# Swapping side chains on a minibinder for an Acetobacter ABM domain-containing protein

## The starting design

The starting design, a 94-residue minibinder, laid two helices and a loop against its target, an ABM domain-containing protein from Acetobacter. All structures and binding outcomes here were computed, and none had experimental support.

Target sequence: MSEEITVVAFVKAKPGAEQQVADAMKGCVAPTRQEAGNLSYVPQKDQDDPQTFVFVERWVSRQSLNEHMETPHFKAMIASVQDLLDAPVTVHVLKPLAGV

Starting binder: SISLAGLSPAEREALIRKFFEEEKRASRELKAALAAAGGDENDPEVRELKAKVLAYLGFYIALAYGASEFRPNFFGSDDPDVQAVINREILPDL

Predicted structure:
Amino acid sequence: MSEEITVVAFVKAKPGAEQQVADAMKGCVAPTRQEAGNLSYVPQKDQDDPQTFVFVERWVSRQSLNEHMETPHFKAMIASVQDLLDAPVTVHVLKPLAGV
Amino acid sequence: SISLAGLSPAEREALIRKFFEEEKRASRELKAALAAAGGDENDPEVRELKAKVLAYLGFYIALAYGASEFRPNFFGSDDPDVQAVINREILPDL
């Protein structure tokens, strides 16, 4: 039974930088899915707000998320988008509500 | 490592916003300083600004992801220049 977590990370691109942000997020997918602790990793685009992208992620534990943040591919992705964002990344690290 | 566990959600949010803006400012200043130095990455102002960028970026990301501690190897934090910025400019806010 599970230390498994869901992560939802909101990324808001500056107007005109949407494709660059999307490309950077997509470039992080394959190496992240190779991490032993990653269960799924899916960048998504908001259908109503073209500036909004969301990573929906599942990890075996909080420790595996911590390890992900130390990888070259995560750091490279963060560095490549840092000047393209309209707001700080907003992240929720989640578990199911009790009893569901 | 440096503990982040004592921060309330409101304190985390405020620091995330502050460090995001500080990183953006340091990045703009770094680009200007590097151009003024003719690309010399050993220039003292360039070195200081690179350390600021790394320190603020690392802390903002750690806070955004809800980390309970800031680890020594995160975003170059084991570099003496980055450590100096952390001690001088970040630790007082924590």
């Amino acid at each position: 039974m599970s230390e498994e977590i869901t992560v939802v990370a909101f990324v808001k691109a500056k107007p005109g930088a949407e494709q660059q942000v999307a490309d950077a997020m997509k470039g992080c997918v394959a190496p992240t899915r190779q991490e032993a602790g990653n269960l799924s990793y899916v960048p998504q685009k908001d259908q109503d707000d073209p500036q909004t992208f969301v990573f929906v992620e599942r990890w075996v534990s909080r420790q595996s998320l911590n390890e992900h943040m130390e990888t070259p591919h995560f750091k490279a992705m963060i560095a490549s988008v840092q000047d393209l964002l309209d707001a700080p990344v907003t992240v929720h690290v989640l578990k199911p509500l009790a009893g569901v | 490592s440096i503990s982040l566990a004592g921060l309330s959600p409101a304190e985390r949010e405020a620091l995330i916003r502050k460090f995001f803006e500080e990183e953006k400012r340091a990045s703009r200043e770094l680009k200007a300083a590097l151009a003024a130095a003719g690309g010399d990455e050993n220039d003292p102002e360039v070195r200081e600004l690179k350390a600021k960028v790394l320190a603020y970026l690392g802390f903002y990301i750690a806070l955004a992801y809800g980390a309970s501690e800031f680890r020594p190897n995160f975003f170059g934090s084991d570099d003496p220049d980055v450590q100096a910025v952390i001690n001088r400019e970040i630790l007082p806010d924590l």

On binder helix 1, Ile16 and Phe20 met the target loop around Pro88, while Glu23 and Lys31 reached target Gln82 and Asp83. On helix 2, Leu57 and Ile61 covered target Ile78, Tyr60 lay against target Pro88, and Tyr65 sat among nonpolar side chains. The binder's following loop touched target Arg62, Met69, Glu70, Lys75 and Ile78.

Each step swapped binder residues in the incumbent, the best design up to that point.

## Step 1: Ile61→Glu and Ala64→Phe

Given these swaps, expected binding was greatly diminished, and both were dropped. On helix 2, Ile61 had rested on target Phe74 and Ile78, while Ala64 had grazed target Val89 and Val91. The variant could not be placed reliably. A buried charge, a crowding ring or both may have been responsible.

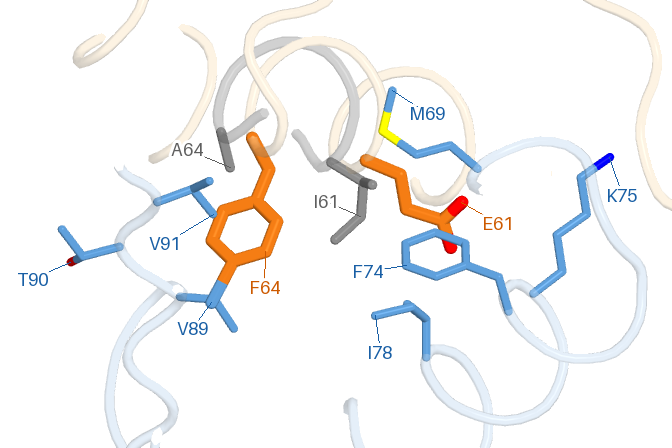
Ile61→Glu and Ala64→Phe near target Phe74, Ile78, Val89 and Val91, with old side chains gray, new ones orange and target residues blue. Dashes in these pictures mark polar contacts in a single prediction; a bond that most other predictions lack is treated as absent in the text.

## Step 2: Tyr65→Ile

Tyr65→Ile yielded a far looser predicted binder and was discarded. The tyrosine had nestled among target Leu65, Met69, Phe74 and Val91, its backbone hydrogen-bonded to target Arg62. Isoleucine gave no dependable complex, perhaps because a short, branched side chain could not span that patch.

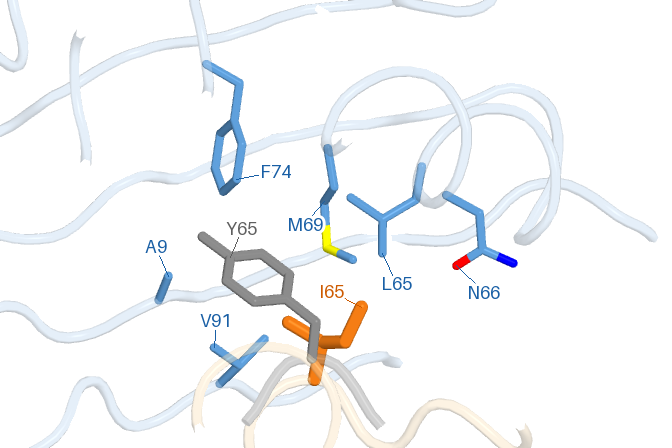
Tyr65→Ile amid target Leu65, Met69, Phe74 and Val91.

## Step 3: Phe20→Ile

Phe20→Ile was predicted to reduce affinity sharply, so the incumbent stood. The ring had covered target Leu85, Ala87 and Pro88, and without it the binder's placement became uncertain. Hydrophobicity alone apparently could not replace a broad, flat face against this loop.

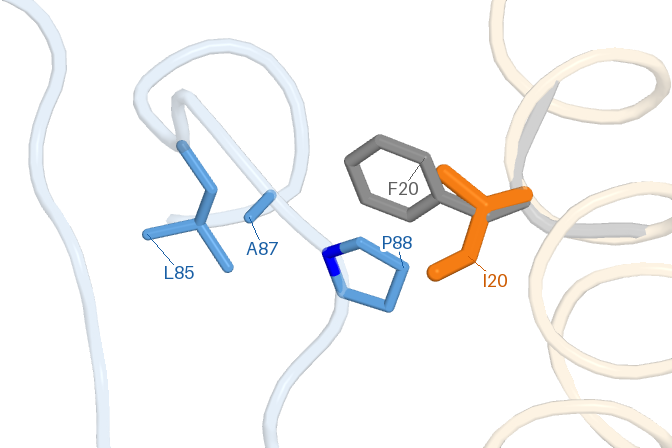
Phe20→Ile laid onto the earlier design's pose, by target Leu85, Ala87 and Pro88.

## Step 4: Tyr65→Ala

With Tyr65→Ala, modelled binding was much diminished, and tyrosine stayed. No trustworthy pose emerged. A methyl group presumably left the patch around target Met69 and Phe74 uncovered, consistent with the isoleucine result.

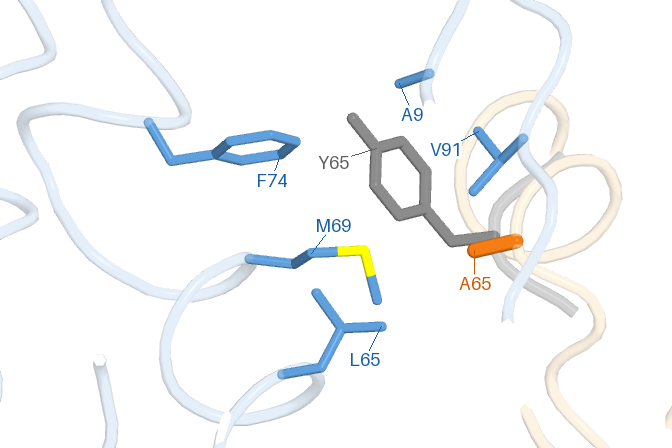
Tyr65→Ala facing target Leu65, Met69, Phe74 and Val91.

## Step 5: Tyr60→Phe

Tyr60→Phe gave a looser computed binder and was set aside. Tyrosine had pressed against target Pro88 and hydrogen-bonded to the backbone of target Val89, whereas phenylalanine only brushed Val89. Although binder Leu57 gained contact with target Gln82, removing the hydroxyl seemed to unseat the ring.

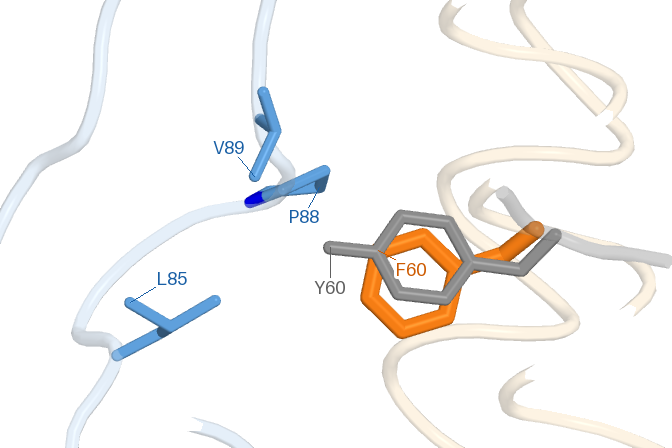
Tyr60→Phe beside target Pro88 and Val89.

## Step 6: Ile16→Thr

Ile16→Thr was predicted to enhance affinity, and the variant became the incumbent. The smaller, more polar threonine still touched target Pro88. Binder Leu57 picked up target Gln82, while Tyr60 lost its hydrogen bond to target Val89, so that bond alone probably did not account for step 5. These contacts did not clearly explain the gain.

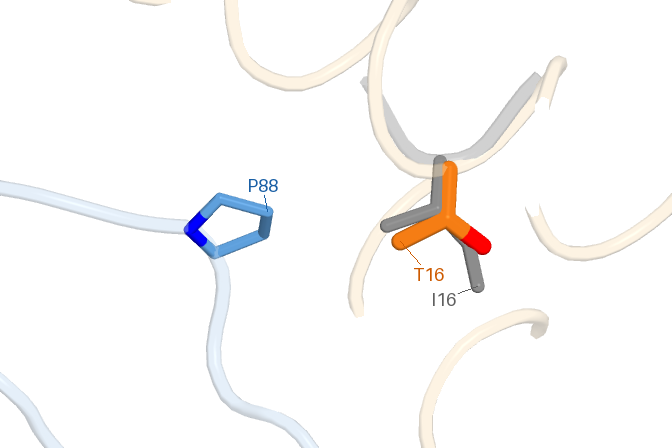
Ile16→Thr against target Pro88.

## Step 7: Leu57→Phe

Given Leu57→Phe, expected binding was diminished, and leucine remained. The ring kept leucine's contacts with target Ile78 and Gln82 and added Ala79, while binder Glu23 gained a hydrogen bond to Gln82. Despite the extra contact, a rigid ring may have fitted this target helix less comfortably.

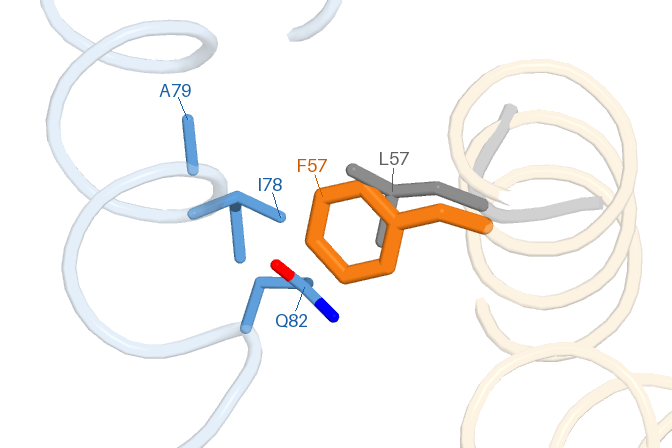
Leu57→Phe over target Ile78, Ala79 and Gln82.

## Step 8: Leu57→Phe and Phe75→Leu

This pair yielded a looser predicted binder and was not kept. Phe57 repeated its contacts from step 7. In the binder loop, Phe75 had reached target Lys75 and Ile78, but leucine reached only Lys75. Since Phe57 alone had already been unfavorable, the cost of the loop swap remained unclear.

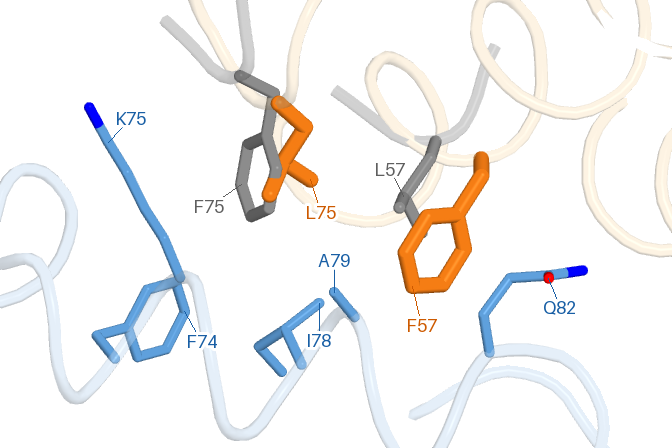
Leu57→Phe and Phe75→Leu along target Lys75, Ile78, Ala79 and Gln82.

## Step 9: Phe20→Ile

Tried on the Thr16 incumbent, Phe20→Ile was predicted to reduce affinity severely and was dropped. Here the ring had spanned target Leu85 through Pro88, including Asp86. The variant again lacked a credible pose, suggesting that Thr16 had not eased the dependence on phenylalanine.

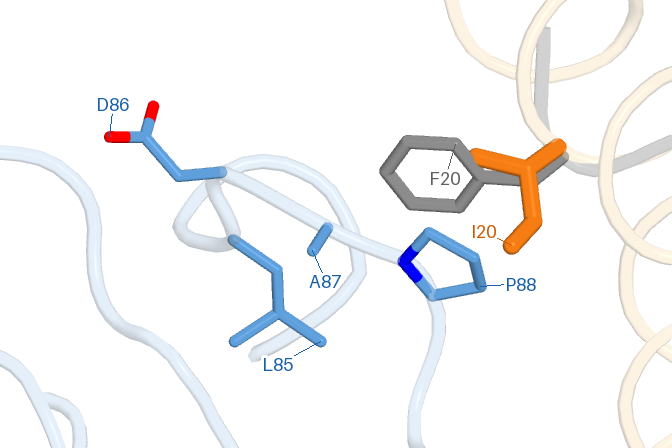
Phe20→Ile superimposed on the earlier design's pose, near target Leu85, Asp86, Ala87 and Pro88.

## Step 10: Glu23→Arg and Ser27→Lys

With these helix 1 swaps, modelled binding improved, and both entered the incumbent. Glu23 had skimmed target Gln82, and Ser27 had hydrogen-bonded to it. Now Arg23 leaned on Gln82, and both new residues formed salt bridges with target Asp83. Binder Tyr60 also gained packing and a hydrogen bond with Gln82, and Leu57 reached target Ala79. Positive charge beside the aspartate plausibly helped, though neither swap was tested alone.

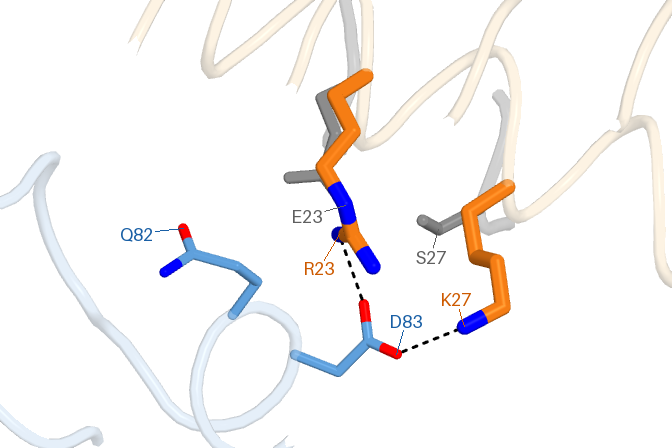
Glu23→Arg and Ser27→Lys opposite target Gln82 and Asp83.

## Step 11: Ile61→Gln and Ala64→Ile

These swaps produced a looser computed binder, leaving the incumbent in place. Ile64 settled onto target Val89 and Val91, which alanine had scarcely reached, but Gln61 lost target Phe74 and held only Ile78. Other contacts also disappeared, including the hydrogen bond from binder Tyr60 to target Gln82. As in step 1, polarity at 61 could not be separated from bulk at 64.

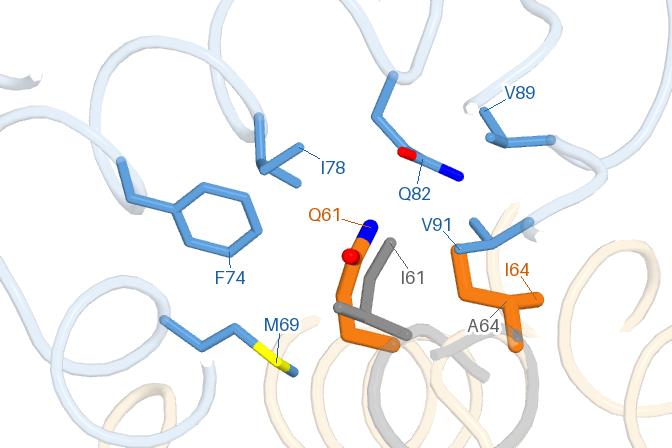
Ile61→Gln and Ala64→Ile near target Phe74, Ile78, Val89 and Val91.

## Step 12: Pro9→Arg

Pro9→Arg was predicted to roughly preserve affinity and was not adopted. Proline, early in helix 1, had made no consistent target contact. Arginine hydrogen-bonded to the backbone of target Val91, while binder Phe75 lost target Phe74. A bond from a flexible side chain, competing with water, may have added little.

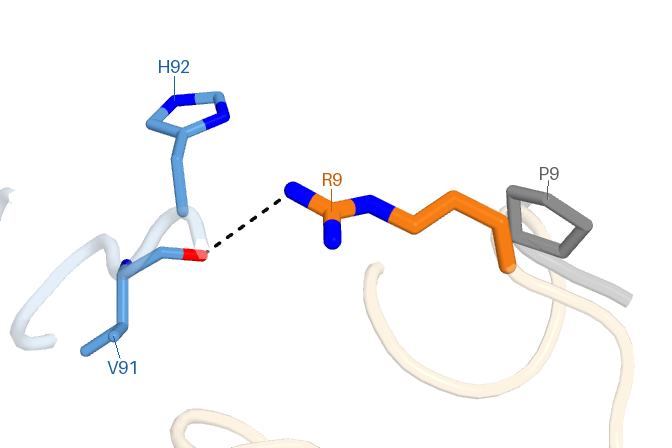
Pro9→Arg beside target Val91 and His92.

## Step 13: Phe20→Leu and Lys27→Trp

Given this pair, expected binding fell steeply, and neither swap was retained. The variant had no reliable placement. It lacked both the ring that had covered the target's Pro88 loop and the lysine that had paired with target Asp83. The Phe20→Ile results cast suspicion on position 20 without clearing the tryptophan.

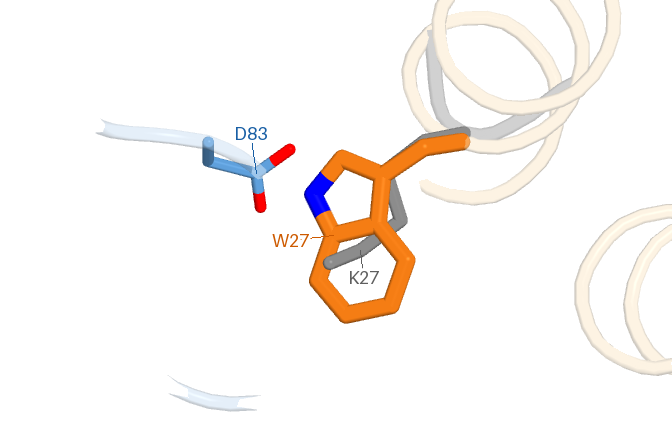
Lys27→Trp laid onto the earlier design's pose, next to target Asp83.

## Step 14: Ala62→Leu and Ala67→Glu

These swaps yielded a binder predicted to be about equivalent to the incumbent, which stayed. On helix 2, Leu62 merely grazed target Met69, as alanine had. In the loop, Glu67 turned a glancing contact with target Arg62 into a salt bridge, and binder Arg71 engaged target Asn66. Binder Phe74 gained target Lys75, while binder Phe75 lost target Phe74. The new polar contacts perhaps only repaid the cost of shedding water.

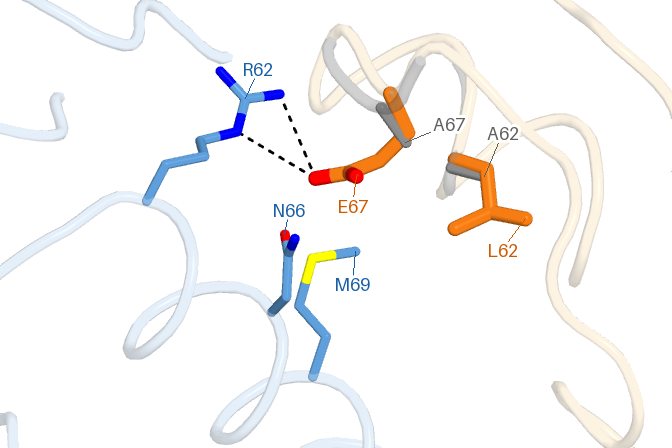
Ala62→Leu and Ala67→Glu near target Arg62, Asn66 and Met69.

## Step 15: Leu57→Tyr

Leu57→Tyr was predicted to reduce affinity greatly and was rejected. Tyrosine still lay against target Ile78 and Gln82, but exchanged packing against Ala79 for hydrogen bonds to the Ile78 and Ala79 backbone. Binder Tyr60 lost its hydrogen bond to Gln82. Together with step 7, this suggested that rings fitted poorly here, even when they made new bonds.

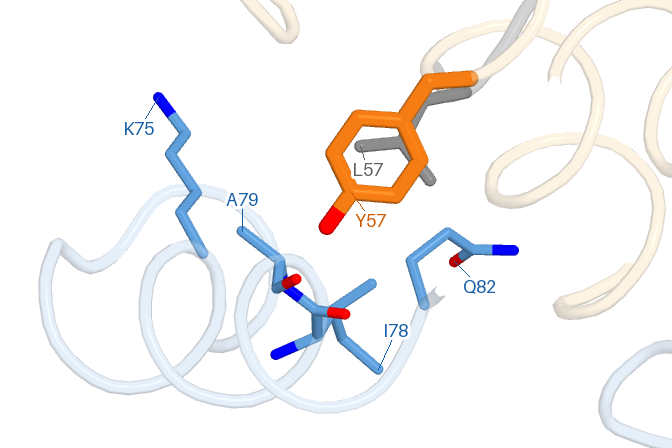
Leu57→Tyr against target Ile78, Ala79 and Gln82.

## Step 16: Leu57→His and Gly66→Glu

With these swaps, modelled binding was greatly diminished, and the incumbent held. His57 kept target Ile78 and Gln82 and hydrogen-bonded to the latter, but lost Ala79. In the loop, Glu66 retained glycine's backbone bond to target Arg62, adding a salt bridge to it and contact with target Val93. Binder Tyr60 lost its bond to target Val89, which the incumbent had regained. Another ring at 57 was a plausible cause, but so was losing glycine's flexibility.

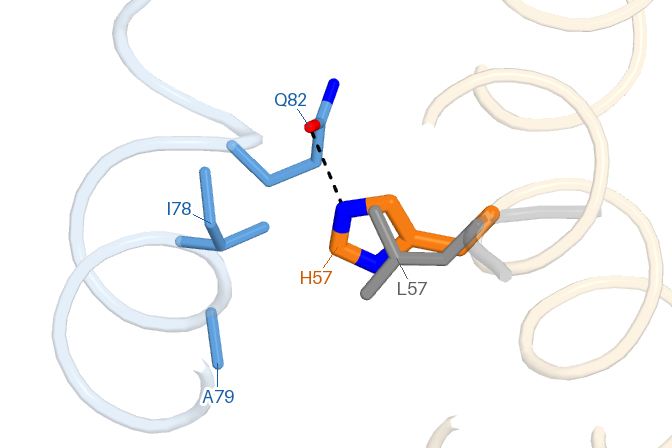
Leu57→His by target Ile78, Ala79 and Gln82.

## The final design

The best design came from step 10 and carried Ile16→Thr, Glu23→Arg and Ser27→Lys. Its predicted binding was far better than that of the starting design, and its interface was modelled with confidence.

Final binder: SISLAGLSPAEREALTRKFFEERKRAKRELKAALAAAGGDENDPEVRELKAKVLAYLGFYIALAYGASEFRPNFFGSDDPDVQAVINREILPDL

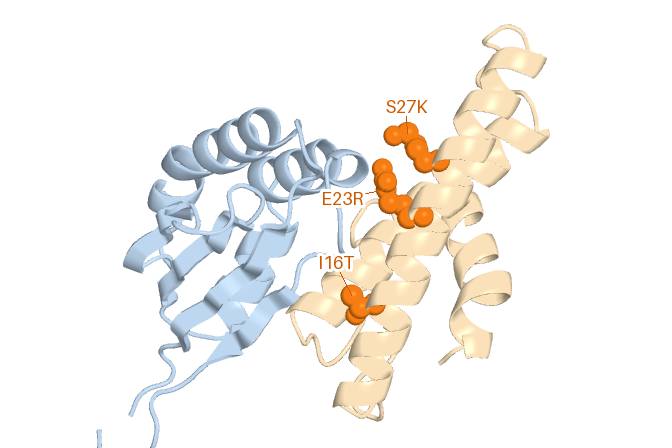
The final complex, with the target pale blue, the binder pale orange and the side chains from Ile16→Thr, Glu23→Arg and Ser27→Lys as orange spheres.

## What this target wanted

The predictions favored aromatic anchors on the binder: Phe20 on the target's Leu85–Pro88 loop, Tyr60 with its hydroxyl beside target Pro88 and Val89, and Tyr65 among target Leu65, Met69, Phe74 and Val91. Around target Ile78, they favored aliphatic Leu57 and Ile61, accompanied by Phe75. They also preferred threonine over isoleucine at binder position 16, and the positive pair Arg23 and Lys27 facing target Asp83.

They disfavored removing the rings at binder positions 20 and 65, placing a ring at 57, and combining a polar residue at 61 with bulk at 64. Extra polar contacts from positions 9 and 67 brought no clear predicted benefit.